Side-chain swaps in a minibinder against an archaeal SUI1 homolog

The target was the archaeal homolog of protein translation factor SUI1, possibly a single domain of it. Its binding site lay mostly on strands and adjoining loops, offering basic side chains, exposed backbone groups and a tyrosine.

Target sequence: MSEICPVCGLPKDICVCQEIVKEQQNVRVRNETRAYGKTVTIVEGIDSNDIDINALAKELKTICACGGTAKNSIITLQGEHKKQVKEILVAKGYNPEVI

The starting binder, a helical miniprotein of 82 residues: SHNLSPAEMRRVIVELTQDFGEDDAERVLRRLKSARQRRLYRRLFRLAEADRVADMERVADRMSESDLRVIMEAIVAVWDAN

The predicted pose of the binder on its target:
Amino acid sequence: MSEICPVCGLPKDICVCQEIVKEQQNVRVRNETRAYGKTVTIVEGIDSNDIDINALAKELKTICACGGTAKNSIITLQGEHKKQVKEILVAKGYNPEVI
Amino acid sequence: SHNLSPAEMRRVIVELTQDFGEDDAERVLRRLKSARQRRLYRRLFRLAEADRVADMERVADRMSESDLRVIMEAIVAVWDAN
């Protein structure tokens, strides 16, 4: 019935691999300038092989009420959201550094 | 000022499109009334998804000044509404 985690061999309902993986990510959050006076928030350092980066980007876009995309293991959010993104990532079990 | 040169408009289009997701691109397309303009932007967006920035620049180089302005304004409107 319960799916088995392919990494640790435990049933997925008791597996903690994701929590361990999140803790190990070296996540950095910074702003960048774009043309026409626009600013973006960059979230980098996430290993997309370990983390569903598209799902994370969707959650960040929803909570921050902004546009953006994820590609090449980098999440880009439209606007200045460093502080809110840090708070969200900490709540989700990451250890982000704001630069 | 609101009177960007064609080169400035191309830079805005190419740079800002790279930060757009599918939902952002859909909103841009909904603002474009011309089938030609929608095809141009859809091509630019697909190239951005593929990280083919040089090809985006080649497409933008062939766009008329009026298409550049309309598409740029749609992009900025979507960005500002987020």

Every structure and binding effect described here was computed rather than measured. A script chose the swaps, and each variant was built on the running best and compared with it.

Variant 1 changed V to I at position 12 and A to V at position 74. In the binder's first helix, V12 rested against target Y36, while A74 in the fifth had no lasting contact with the target. The predicted effect on binding was favorable, and both swaps were kept. I12 still met Y36; elsewhere, binder D24 gained contact with target G67 and binder L16 lost target R34. The larger isoleucine may have covered the tyrosine better, though neither swap was tested alone.

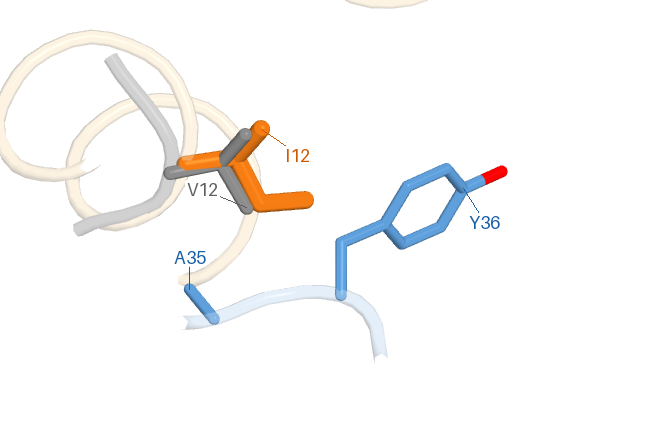
V to I at position 12 beside target A35 and Y36, with the old side chain in gray, the new in orange and target residues in blue. Throughout, dashed lines are the polar contacts of just the one model drawn; the text counts only contacts that most of the models share.

Variant 2 changed L to W at position 16 and D to N at position 80. Both old residues met target K38, L16 by packing from the first helix and D80 through a salt bridge from the fifth. The pair was predicted to make binding much weaker and was dropped. W16 still lay against K38, but N80 offered only a hydrogen bond, and binder V76 lost target Y36. Removing the charge opposite the lysine, crowding it with tryptophan, or both could have been responsible.

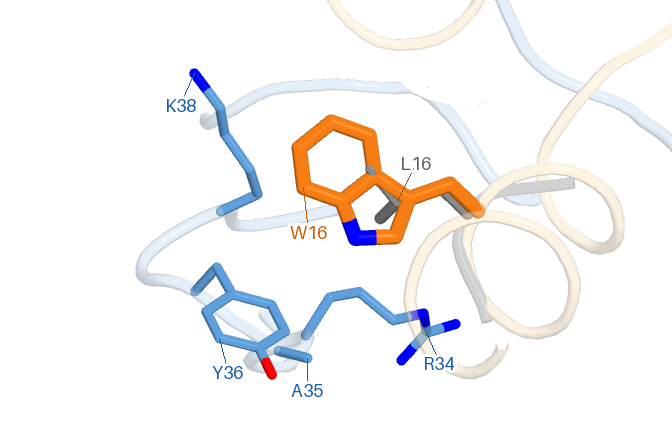
L to W at position 16, with target R34, A35, Y36 and K38.

Variant 3 looked at E to K at position 15 and D to G at position 51. E15, in the first helix, sat against target A35 and hydrogen-bonded to its backbone; loop residue D51 only grazed target K71 and N72. The predicted call was reduced binding, so neither was kept. K15 stayed against A35 without the hydrogen bond, G51 had no stable contact, and binder D24 lost target G67. Lysine cannot accept a hydrogen bond as a carboxylate does, and both swaps made the binder more positive near a basic site, which probably hurt.

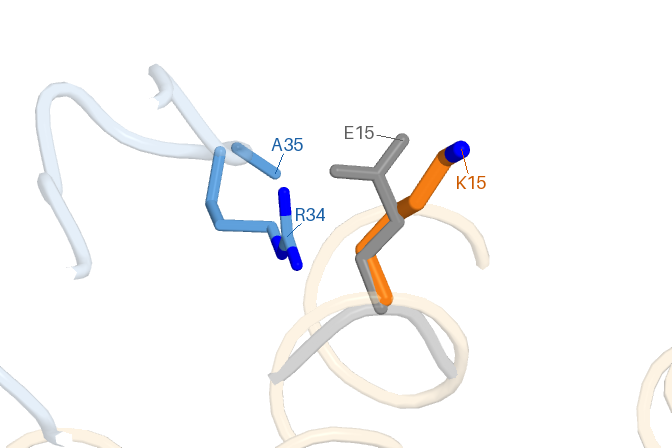
E to K at position 15, with target R34 and A35.

Variant 4 changed only F to M at position 20, in the loop after the first helix, where the ring leaned on target Q78. Against the target, the prediction was essentially no effect, and F20 stayed. M20 merely brushed target G68, T69 and Q78, suggesting that the ring's packing had contributed little.

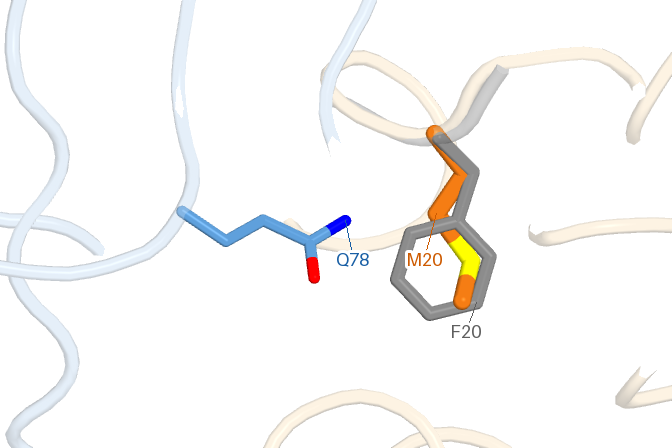
F to M at position 20, beside target Q78.

Variant 5 changed F to L at position 20, G to W at 21, D to S at 23 and V to L at 76. F20 had touched target Q78, G21 had a backbone-to-backbone hydrogen bond with target G68, D23 in the second helix formed a salt bridge with target K61, and V76 met target Y36. The set made modelled binding weaker and was discarded.

W21 kept the backbone bond and spread over target A57, K61, G68 and T69, and L76 still met Y36. However, L20 hardly reached the target, and S23 held K61 by just a hydrogen bond. Binder D19 also lost its packing against target R34, and binder D24 its contacts with target G67 and G68. The added surface apparently did not repay these losses.

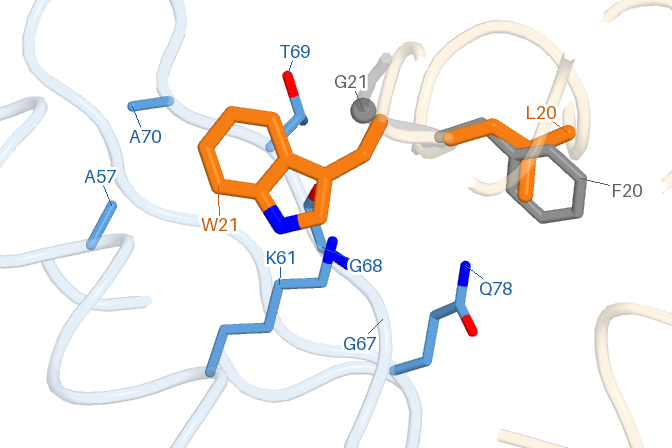
G to W at position 21 and F to L at 20, with target residues including A57, K61, G68, T69 and Q78.

Variant 6 looked at R to Y at position 11, D to H at 24, W to L at 79 and N to H at 82. R11 had skimmed target A35, and D24 hydrogen-bonded to target G68 and Q78. W79, in the fifth helix, lay across target K38, V40 and Q78, and the terminal N82 met target C66 and Q78. The predicted call was greatly reduced binding, and the set was dropped. No reliable pose emerged, so new contacts could not be read. D24, W79 and N82 had all engaged Q78, and replacing them together plausibly undid that cluster.

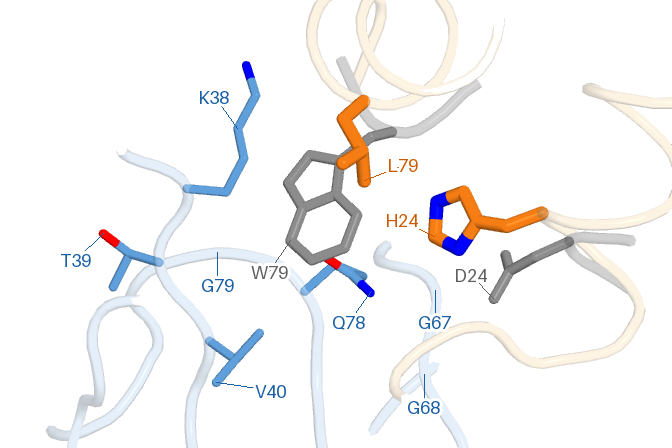
W to L at position 79 and D to H at 24, with target residues including K38, V40, G68 and Q78.

Variant 7 changed R to H at position 11 and R to Q at position 62. R11 was only just in reach of target A35, and R62, in the fourth helix, had no persistent target contact. The prediction was favorable, and this became the running best. H11 and Q62 added no contacts, and binder D24 lost target G67, so the interface did not explain the gain. Shedding positive charge may have suited the basic site.

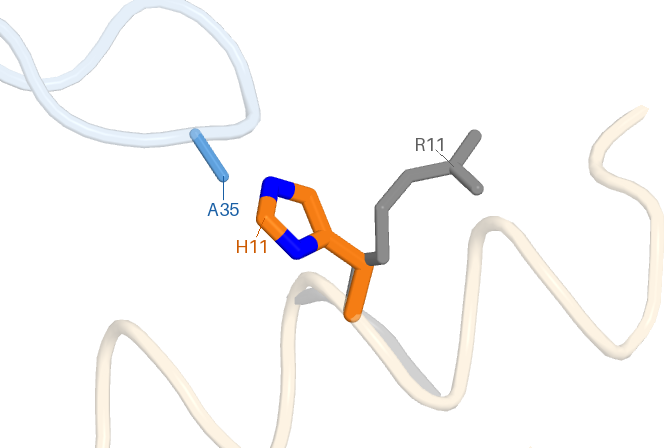
R to H at position 11, near target A35.

Variant 8 changed E to D at position 15 and F to M at position 20. E15 had lain against target R34 and A35, bonding to the A35 backbone, and F20 against target Q78. The pair left predicted binding about the same and was not adopted. D15 no longer packed against R34 but preserved the hydrogen bond, while M20 made only glancing contacts. A shorter acid seemed sufficient at position 15.

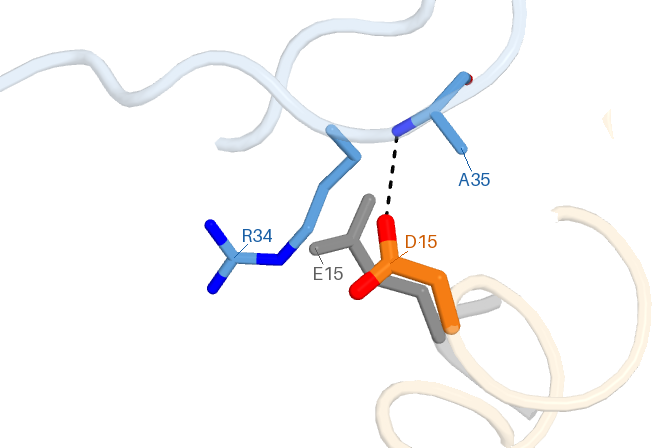
E to D at position 15, with target R34 and A35.

Variant 9 looked at L to M at position 4, Q to R at 18, D to Q at 19 and G to A at 21. L4, in the opening loop, had touched target Y36, and the backbones of Q18 and G21 bonded to target K71 and G68, respectively. D19, in the first helix, formed a salt bridge with target R34 and also met T76 and Q78. The predicted call was sharply reduced binding, and nothing was kept. The binder could not be placed with confidence. Losing the salt bridge while adding an arginine near K71 was a plausible cause, though not an isolated one.

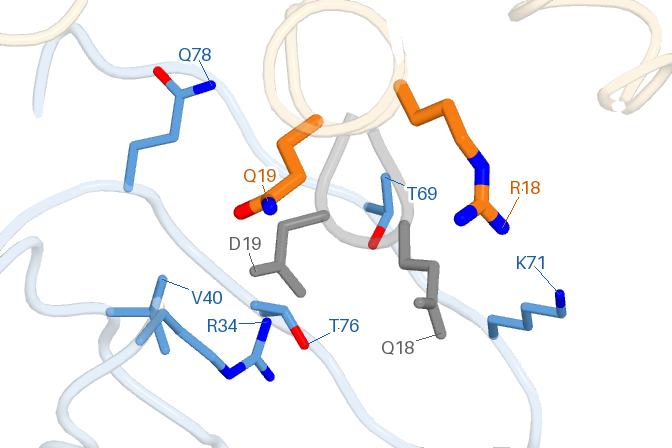
D to Q at position 19 and Q to R at 18, with target residues including R34, K71, T76 and Q78.

Variant 10 changed E to L at position 15 and D to E at position 51. E15 had contacted target R34 and A35, and D51 lightly touched target N72. The computed effect was unfavorable, and the running best stood. E51 gained a hydrogen bond to N72, but L15 retained only the packing against A35. As with lysine, the lost bond to the A35 backbone was the likely cost, although position 51 had changed both times.

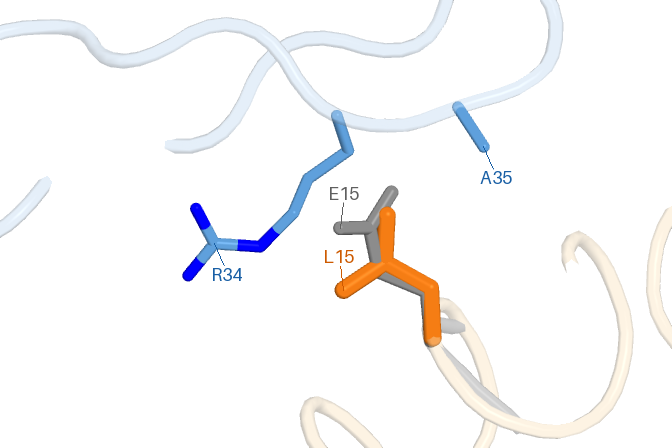
E to L at position 15, with target R34 and A35.

Variant 11 changed Q to R at position 18, F to L at 20, V to Y at 76 and D to N at 80. The old residues had engaged target K71, Q78, Y36 and K38, in that order. The set was predicted to make binding far weaker and was rejected. Its pose was too uncertain to interpret. R18 and N80 both shifted the charge toward positive near target lysines, which may have mattered, as may the bulk of Y76.

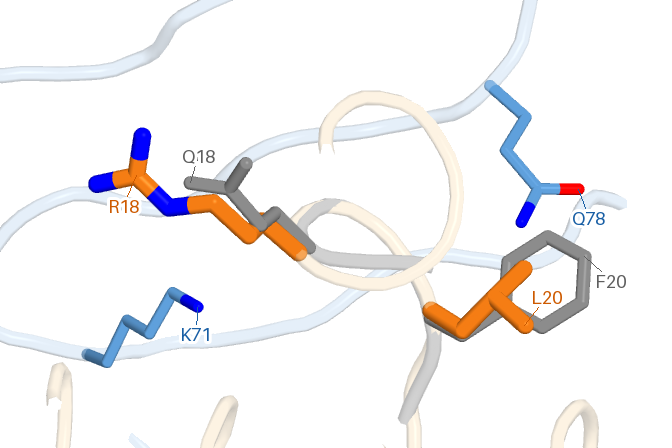
F to L at position 20 and Q to R at 18, with target K71 and Q78.

Variant 12 looked at D to F at position 19 and W to T at position 79. D19 had paired with target R34, and W79 had covered target K38, V40 and Q78. The predicted call was a large loss of binding, so both were dropped. F19 kept the packing and backbone bond but lost the salt bridge. T79 reached only K38, and binder D24 and N82 lost their hydrogen bonds to Q78, though D24 regained target G67. Packing alone seemed a poor substitute for the acid, and the tryptophan may have helped organize the contacts around Q78.

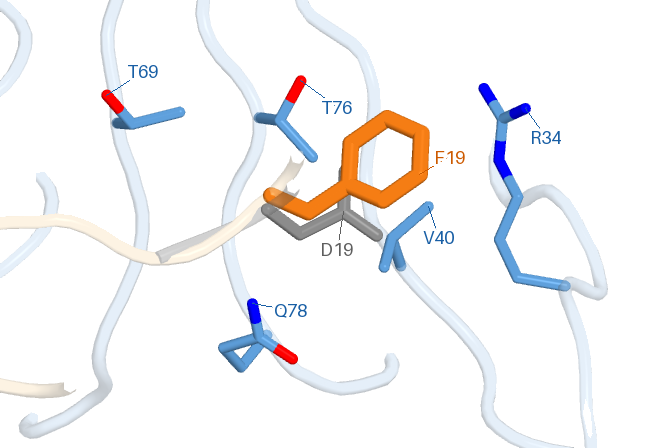
D to F at position 19, with target R34, V40, T69, T76 and Q78.

Variant 13 changed S to Y at position 1, Q to Y at 18, G to Q at 21 and W to T at 79. S1 had grazed target Y36, Q18 and G21 made backbone bonds to target K71 and G68, and W79 occupied the patch around target V40. The prediction was strongly unfavorable, and the set was left behind. With no dependable pose the cause stayed uncertain, but threonine's small size at 79 was again a suspect.

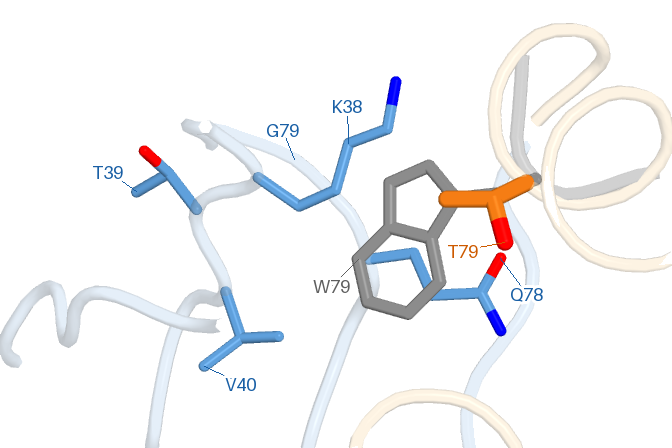
W to T at position 79, overlaid on the earlier design's pose, with target residues including K38, V40 and Q78.

Variant 14 changed I to K at position 12, E to V at 15, A to L at 48 and W to Y at 79. I12 had met target Y36, E15 target R34 and A35, and W79 target K38, V40 and Q78. The backbone of A48, in the third helix, bonded to target K71. Together the swaps made computed binding much weaker, and none was kept. No trustworthy complex was obtained. Valine could not supply the side-chain bond to A35 and lysine put a charge at a hydrophobic contact, but any of the swaps could have contributed.

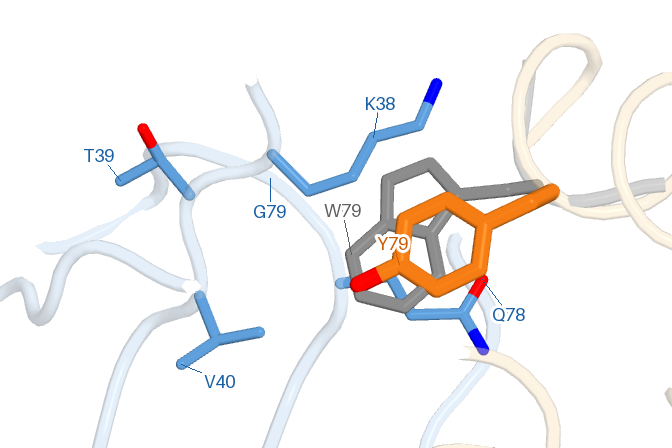
W to Y at position 79, with target residues including K38, V40 and Q78.

Variant 15 looked at D to R at position 61 alone, a site in the binder's fourth helix with no stable target contact. The predicted call was enhanced binding, and it became the running best. R61 had no stable contact either, leaving the gain unexplained. An effect on the binder's own fold was possible, and the result argued against a simple rule that a more negative binder always fared better.

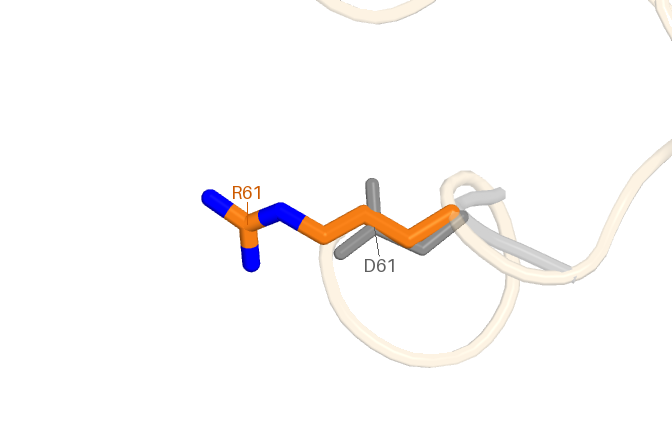
D to R at binder position 61, with no target residue near enough to draw.

Variant 16 changed E to Y at position 15 and W to Y at position 79. E15 had bonded to the backbone of target A35, and W79 had spanned target K38, V40 and Q78. The modelled effect was highly unfavorable, and the pair was discarded. The binder's placement was unresolved. Tyrosine may have been a poor stand-in for the acid at 15, for the broader indole ring at 79, or for both.

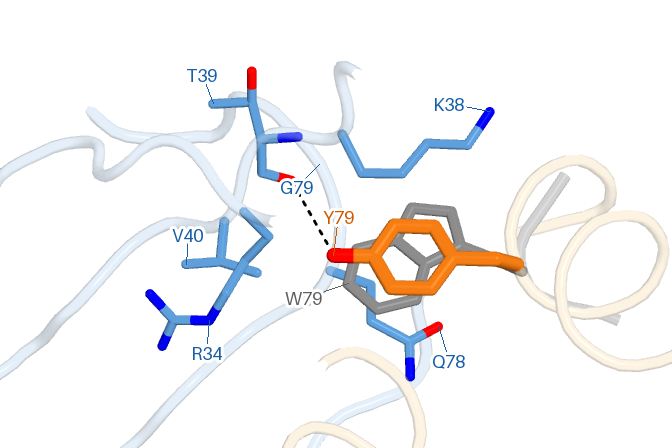
W to Y at position 79, with target residues including R34, K38, V40 and Q78.

Variant 17 changed E to D at position 15, F to M at 20, D to E at 55 and E to D at 73. E15 had met target R34 and A35, and F20 target Q78; D55 and E73, in the fourth and fifth helices, had no lasting target partners. The set was predicted to make binding stronger and was carried forward. D15 kept the bond to A35, M20 touched the target only lightly, and binder D19 lost its packing against R34 while retaining the salt bridge. These contacts did not account for the gain. Since the first two swaps had been neutral in variant 8, the other two, or the combination with binder R61, may have helped indirectly.

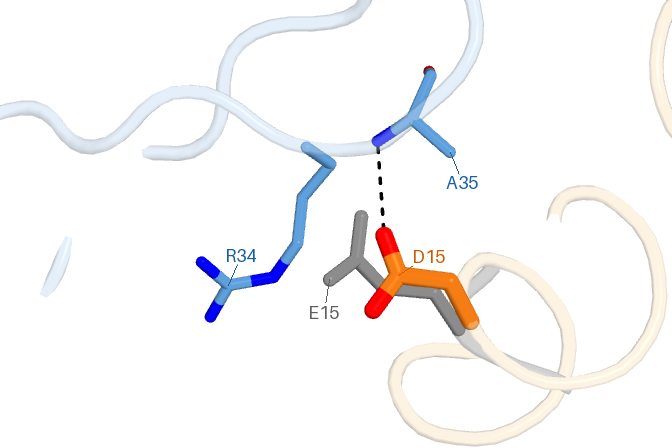
E to D at position 15, beside target R34 and A35.

Variant 18 looked at D to E at position 15 and D to L at position 23. D15 had bonded to target A35, and D23 had formed the salt bridge with target K61. The predicted call was reduced binding, and neither was kept. E15 maintained the bond and regained target R34, whereas L23 lost touch with the target. Because either acid had served at 15, the missing salt bridge was the likelier cause.

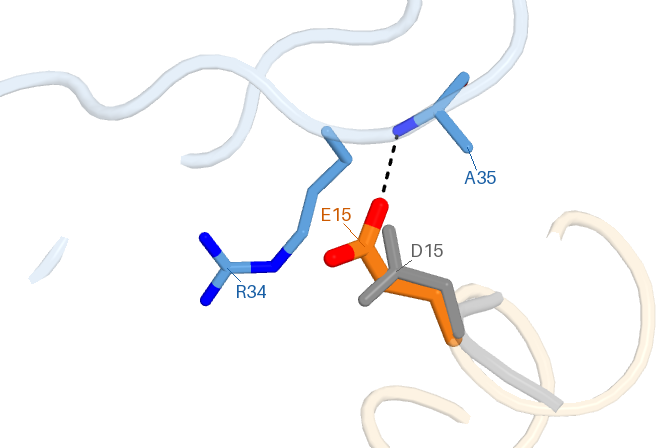
D to E at position 15, with target R34 and A35.

The overall best was variant 17, with a confidently modelled interface and predicted binding far better than the start. It carried H11, I12, D15, M20, E55, R61, Q62, D73 and V74.

Final sequence: SHNLSPAEMRHIIVDLTQDMGEDDAERVLRRLKSARQRRLYRRLFRLAEADRVAEMERVARQMSESDLRVIMDVIVAVWDAN

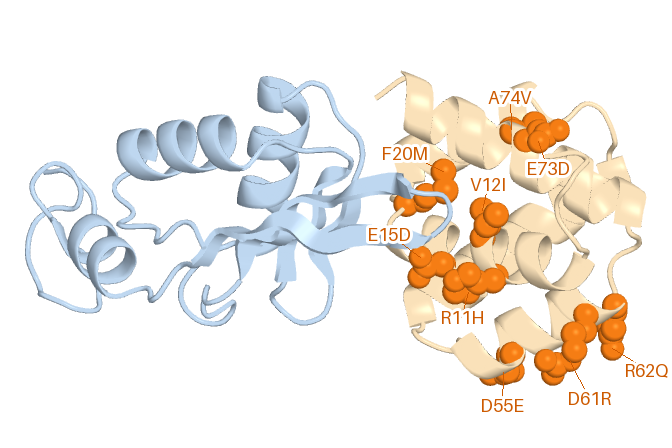
The whole final complex, with the target in pale blue, the binder in pale orange and side chains that differ from the start as orange spheres.

For this target, the predictions favored acids facing its basic residues: binder D19 opposite target R34, D23 opposite K61 and D80 opposite K38, with D51 also reaching K71 in the final model. They favored D or E at binder position 15 to bond with the target's A35 backbone, and tryptophan at 79 to cover target K38, V40 and Q78, with binder D24 and N82 hydrogen-bonding to that glutamine. Aliphatic side chains at binder positions 4, 12 and 76 gathered around target Y36, while the backbone at 18, 21 and 48 bonded to target K71 and G68. Position 20 accepted F or M.

The predictions disfavored variants that removed the interface acids, shrank W79 or placed arginine at 18, though these swaps always came with others and their separate costs remained inferences. The predicted gains came from conservative swaps at the interface and changes at its edge or away from it, with the salt bridges and the tryptophan left in place.